Mutations in a minibinder against a DUF1642 domain-containing protein

The target was a DUF1642 domain-containing protein from Bacillales.

Target sequence, which may be one domain of the protein: MSEKVKLPREVAEAIERFRNIGCDNASIIYTFASGEDKNNIDFANYAADNFDTLLQALVNGYEVEQTPEEIIKHLYDNMFSPNQDAYRNGMIDTLNALNIKIKGVND

Starting binder sequence: MLEKIIEVLEEILDKLENGDEEVYDYDKEWVEDFIDDAEEADVTEKEYFKISDIVYVIYQKQISANIDKIKENLEALIEALKRRAQ

Folding the sequences together gives this model.
Amino acid sequence: MSEKVKLPREVAEAIERFRNIGCDNASIIYTFASGEDKNNIDFANYAADNFDTLLQALVNGYEVEQTPEEIIKHLYDNMFSPNQDAYRNGMIDTLNALNIKIKGVND
Amino acid sequence: MLEKIIEVLEEILDKLENGDEEVYDYDKEWVEDFIDDAEEADVTEKEYFKISDIVYVIYQKQISANIDKIKENLEALIEALKRRAQ
Repeated sequence: MSEKVKLPREVAEAIERFRNIGCDNASIIYTFASGEDKNNIDFANYAADNFDTLLQALVNGYEVEQTPEEIIKHLYDNMFSPNQDAYRNGMIDTLNALNIKIKGVND
Repeated sequence: MLEKIIEVLEEILDKLENGDEEVYDYDKEWVEDFIDDAEEADVTEKEYFKISDIVYVIYQKQISANIDKIKENLEALIEALKRRAQ
């Protein structure tokens, strides 16, 4: 089985930030265990509940799980239907009503 | 406030360059206060997270894996902040 694990985007971004400043896997895991870094609380919480997944991600690589905003952007961009303008406008009206801005859709 | 952030980062870099163990003497409260000050300073979001990550890694004594890369990141960050303060 060689399928890469999927990580929430905030977790993946934390891994890349620490790697970019020179941290190895041990230092990244230590940051999770400390629980003291307020800017990485989401990473620490994920690691506590999903430790084996985190280990696989660090060793074997990972894919980033899409957010609802990314899913909506993908649907908008790939709507190829005779009714595509109506669907796209419906998406835009819904996002505006919810006060949600997505770059490339309604922003 | 930005000028004070730069001064502290320069002190940290100097201590790392000279192998001065006092770089590890900052307590948790000081670190948190400094990071709060950085959040209010004229820095980008990317710069803010880099400041926060570097300072916590030093505080937690987790820089031994690649101290040279920490120094390089500090040098680049300080230079970018100084250009903004000009």

All structures were computed models of the two proteins together, and all binding outcomes were predicted from them rather than measured.

The first mutant carried E39H and Q62A, and its predicted binding was about the same as that of the starting design, which remained the baseline. In a binder loop, Q62 had hydrogen bonded to target S27 and rested against target Y30; alanine only packed against S27. New hydrogen bonds to target I21, G22 and D24 may have compensated. Binder position 39, in helix 3, had little contact in either form.

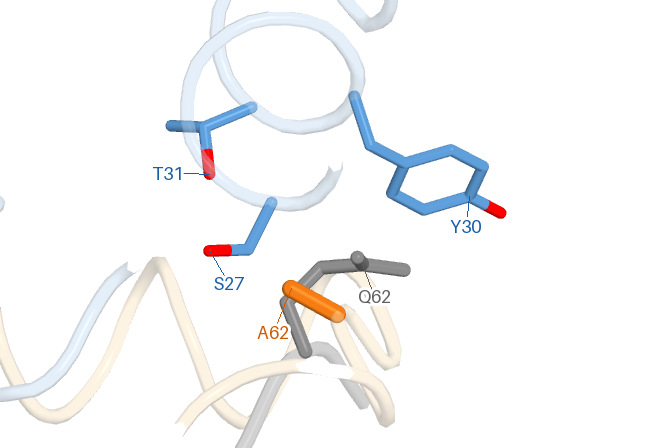
Q62A near target S27, Y30 and T31, with the old side chain in gray, the new one in orange and target residues in blue. These views use one predicted model apiece and draw its polar contacts as dashes; the text goes by what most predictions agree on, which may be fewer bonds.

Together, Q62M, N66I and K69Y were computed to be strongly unfavorable. Binder N66 and K69 had both lain against target G22, where branched or aromatic replacements may have been hard to accommodate. The mutant could not be placed reliably on the target, so this remained conjecture.

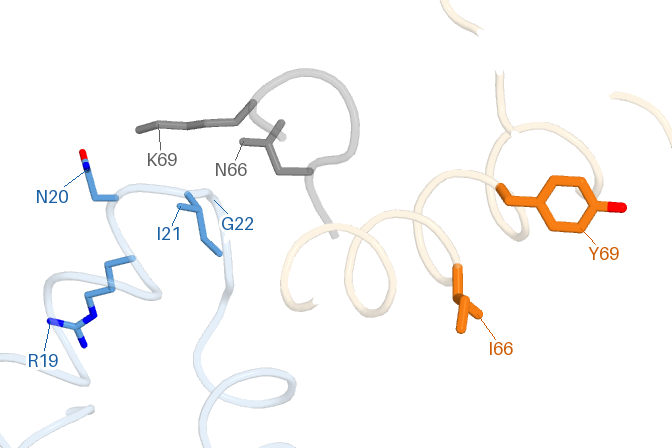
K69Y and N66I, laid onto the baseline pose, beside target N20, I21 and G22.

With E39Y, F49H and Y56Q, predicted binding was weaker. Two aromatic residues of binder helix 4 were replaced: F49 had packed against target R17 and N39, and Y56 against target E36 and D37, with a hydrogen bond to the E36 backbone. Smaller, more polar side chains may have covered this surface less well, particularly at position 56, although the new pose was uncertain.

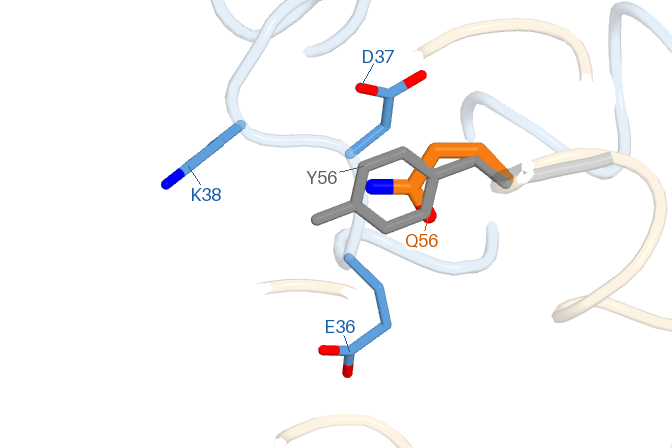
Y56Q with target E36, D37 and K38.

The pair K28E and Y56R was expected to reduce affinity. Both original binder residues had touched target E36, and no dependable model showed their replacements' contacts. Glutamate may have been repelled by that acidic residue, while arginine, despite its complementary charge, may have substituted poorly for the tyrosine ring.

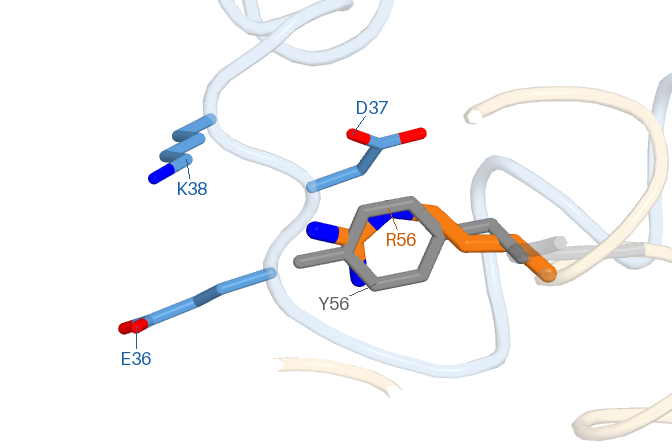
Y56R beside target E36, D37 and K38.

With D36Y and I54K, predicted binding was much weaker. The first mutation removed the charge behind a salt bridge to target K38, and the second put a charge where binder I54 had met the hydrophobic target I21. Either could have been costly, and no convincing bound arrangement emerged.

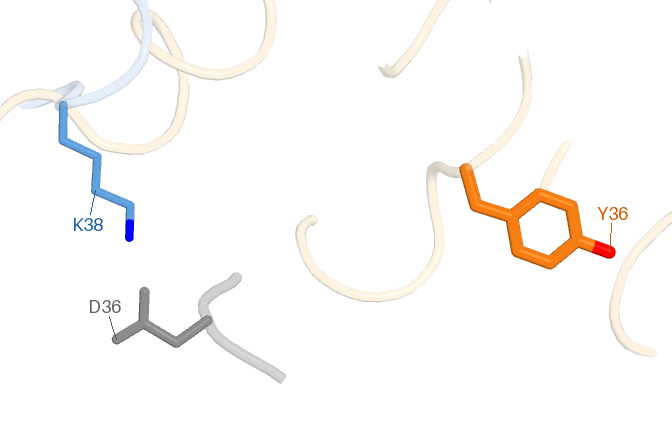
D36Y, superimposed on the baseline pose, near target K38.

A mutant combining K28S, E39K and I54K was computed to be highly unfavorable, and its position on the target was unresolved. I54K had now appeared in two large losses with different partners, suggesting, without isolating the cause, that target I21 needed a nonpolar neighbor at this binder position.

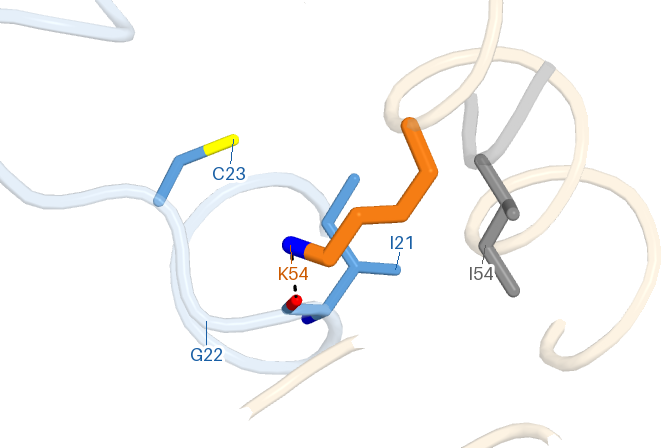
I54K with target I21, G22 and C23.

Q62I with K69S was expected to leave affinity essentially unchanged. Binder I62 exchanged the hydrogen bonds to target S27 for packing across target S27, Y30 and T31, while the short S69 in binder helix 5 only grazed target I21 and G22. Gains and losses may have balanced, and the starting design remained the baseline.

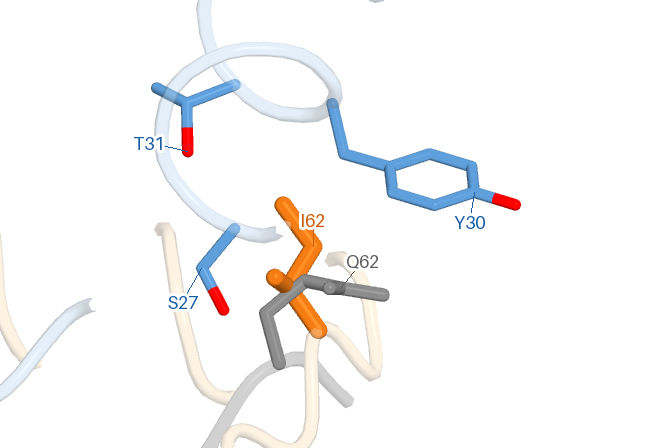
Q62I beside target S27, Y30 and T31.

The combination of F49Q and A65V was computed to be favorable and became the baseline. Binder Q49 still packed against target R17 and added a hydrogen bond to the backbone of target N39, which a phenyl ring could not supply. Binder V65 made only glancing contacts, but its loop neighbors gained hydrogen bonds, Q62 to target T31 and S64 to target D24 and S27. Either site could have contributed.

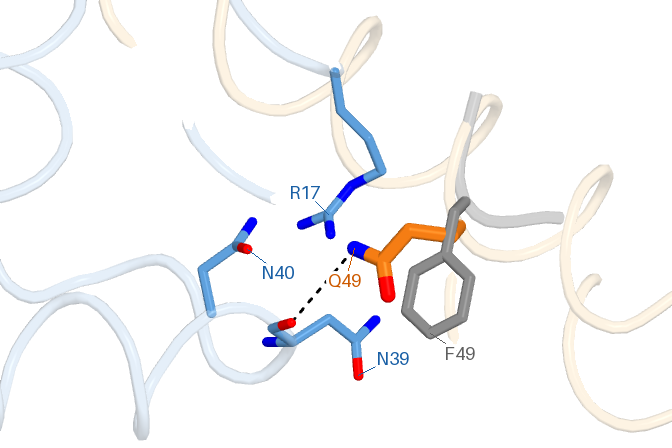
F49Q with target R17, N39 and N40.

Introducing E32A, Y48Q and Y56L weakened predicted binding. Binder Y48 had both packed against and hydrogen bonded to target N39, and binder Y56 had lain over target E36 and D37, whereas binder E32 scarcely reached the target. Losing the tyrosines seemed the likelier cause, though the model was too uncertain to show new contacts.

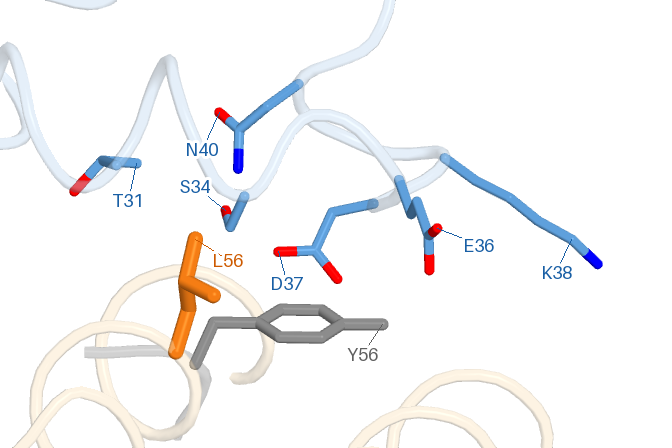
Y56L among target residues including S34, E36, D37 and N40.

The adjacent loop mutations Q62A and I63P were expected to enhance affinity, and both entered the baseline. Alanine gave up hydrogen bonds to target S27 and T31, but proline, replacing an isoleucine without stable contacts, packed against target Y30 and made a backbone hydrogen bond to S27. Proline rings sit well against aromatic side chains and can stiffen loops. Since Q62A had earlier appeared in a neutral mutant, proline plausibly mattered, but it was never tested alone.

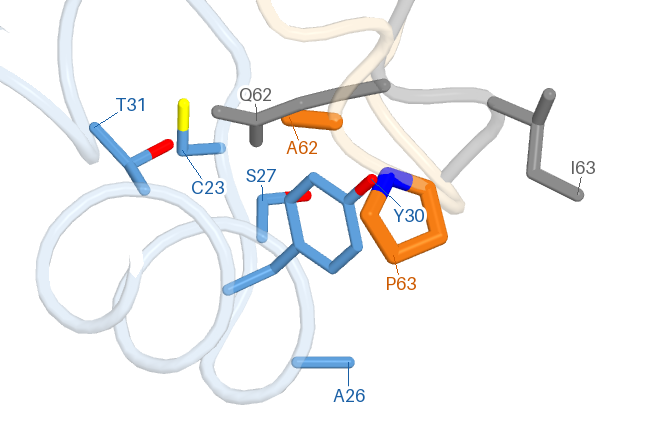
Q62A and I63P near target A26, S27, Y30 and T31.

D14S and K69V were computed to be about neutral and were not retained. Binder position 14 made no lasting contact before or after. Valine added packing against target I21 to the existing contact with target G22, a gain perhaps offset by binder S64 losing its hydrogen bond to target S27.

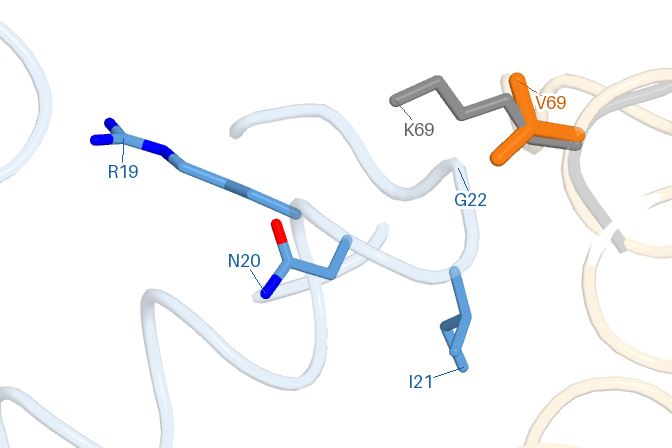
K69V beside target N20, I21 and G22.

With I5T, Q60L and K69V, predicted binding was stronger, and all three were carried forward. In binder helix 4, L60 surrendered hydrogen bonds to target Y30 and S34 but extended its packing from target T31 and S34 to E36. Binder V69 again reached target I21, and binder position 5 stayed out of the interface. Given the preceding neutral result with K69V, nonpolar packing by leucine was a reasonable, though unproven, explanation.

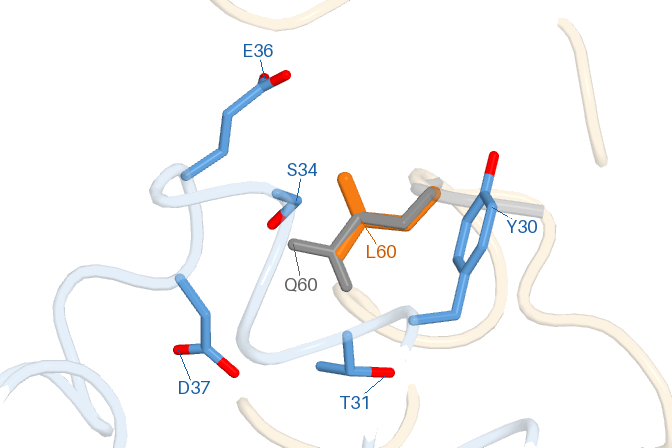
Q60L with target Y30, T31, S34 and E36.

P63K and N73D were expected to reduce affinity sharply. Lysine kept neither the proline's packing against target A26 and Y30 nor its backbone hydrogen bond to target S27. In binder helix 5, N73 had hydrogen bonded to the backbone of target N20 and packed against target I21; aspartate, lacking the amide donor, only brushed them. Both sites probably contributed.

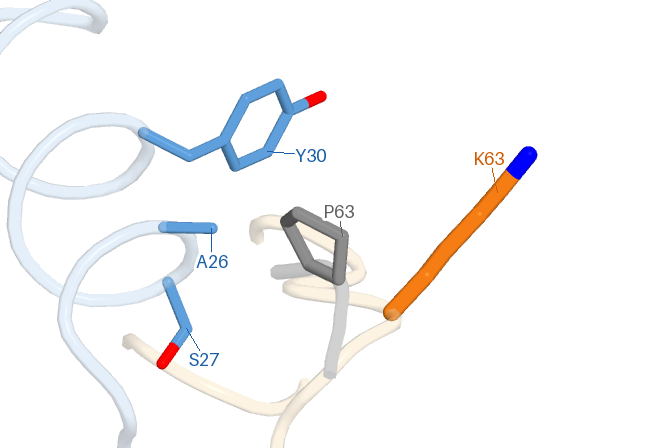
P63K near target A26, S27 and Y30.

The mutant bearing I35Q and Y56Q was computed to be unfavorable. Binder position 35 stayed marginal, and Q56 packed against target D37 as the tyrosine had, although binder L60 lost contact with target E36. These small differences did not clearly explain the result.

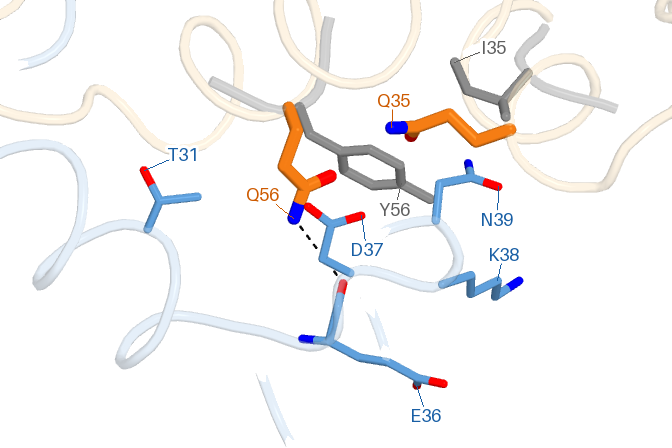
Y56Q and I35Q with target E36, D37, K38 and N39.

Combining Y48S, D53W and P63N was expected to reduce affinity greatly. In binder helix 4, D53 had formed a salt bridge with target R17, hydrogen bonded to target N40 and rested against target F18. Tryptophan removed that charge and added considerable bulk, while the other mutations took away the tyrosine at target N39 and the proline at target Y30. Any of the three could have been responsible, and the modeled complex was too unreliable to distinguish them.

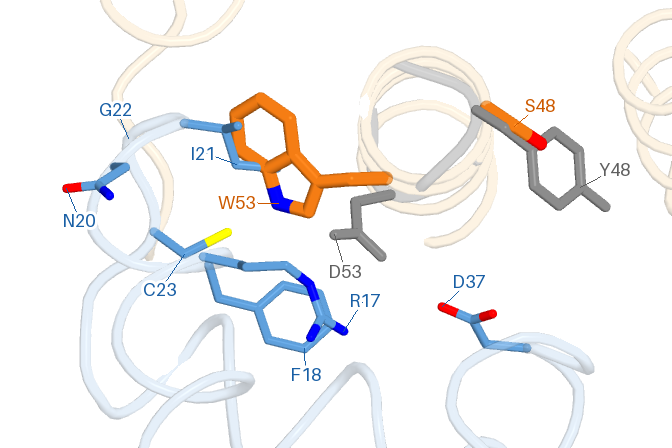
D53W and Y48S, overlaid on the baseline pose, with target R17, F18, I21 and D37.

Y48F, L60R and V69K together gave weaker predicted binding. Binder R60 formed a salt bridge with target E36 and hydrogen bonds with target Y30, S34 and E36. However, phenylalanine lacked the hydroxyl that had bonded to target N39, and lysine lost valine's packing against target I21. The new polar contacts apparently failed to repay these losses, perhaps because drawing arginine out of water carries its own cost.

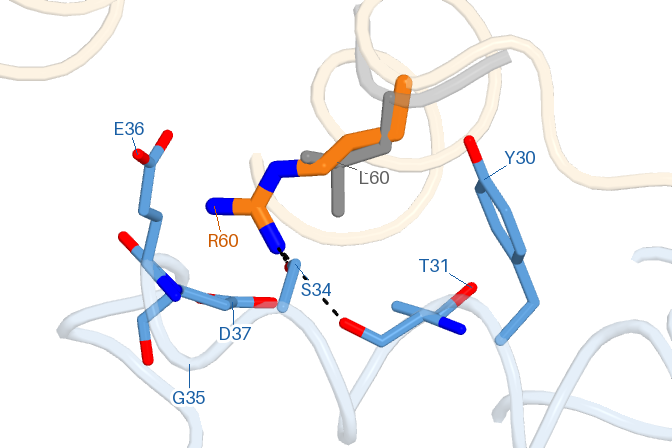
L60R beside target Y30, T31, S34 and E36.

K28H with Y48N was computed to be unfavorable. In binder helix 3, H28 packed against target E36, which the lysine had only skimmed, and binder Y56 and Y59 also gained contacts with that residue. Binder N48, however, kept neither the tyrosine's hydrogen bond to target N39 nor its packing. Asparagine was probably too short to reach, and this loss may have outweighed the gains.

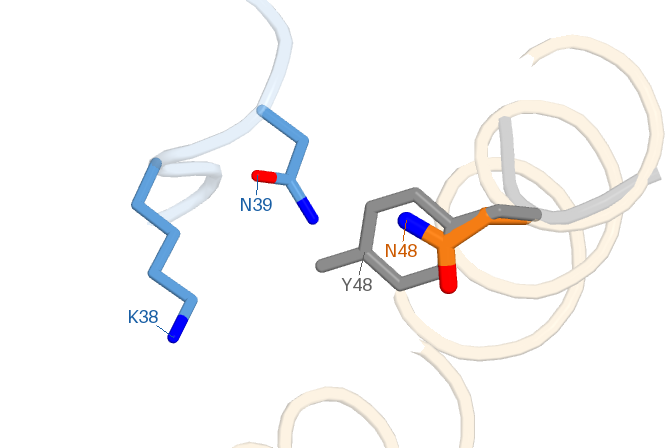
Y48N near target K38 and N39.

The best design overall carried I5T, F49Q, Q60L, Q62A, I63P, A65V and K69V. Its predicted binding was much stronger than that of the starting design, and its interface was modeled with confidence.

Final binder sequence: MLEKTIEVLEEILDKLENGDEEVYDYDKEWVEDFIDDAEEADVTEKEYQKISDIVYVIYLKAPSVNIDVIKENLEALIEALKRRAQ

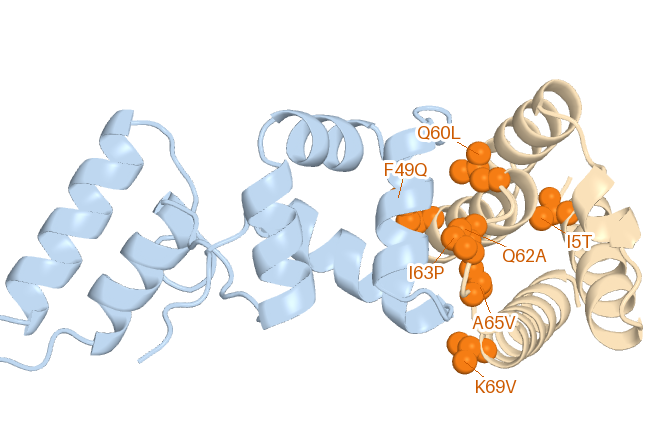
The whole final complex, with the target in pale blue, the binder in pale orange and the side chains that differ from the start as orange spheres.

Taken together, the predictions favored an interface carried by binder helix 4, the following loop and helix 5, although no mutation was tested singly. Around target R17 and K38 to N40, they favored specific polar partners: tyrosine at binder position 48, with both its reach and its hydroxyl, glutamine at 49 and serine at 52 to hydrogen bond with target N39, and aspartates at binder positions 36 and 53 to pair with target K38 and R17, respectively. From target A26 to D37, they favored close packing, with tyrosine at binder position 56, leucine at 60 and proline at 63, while position 62 tolerated several side chains. Target I21 and G22 were best served by the aliphatic binder residues I54, V69 and I70, flanked by asparagines at 66 and 73 that hydrogen bonded to the target backbone.

The predictions disfavored mutants that replaced binder Y48, Y56 or P63, put a charge at binder position 54 or 73, swapped either salt-bridging aspartate for an aromatic residue, or placed bulkier side chains at both 66 and 69 beside target G22. Extra contacts with target E36 were not predicted to make up for packing and hydrogen bonds lost elsewhere.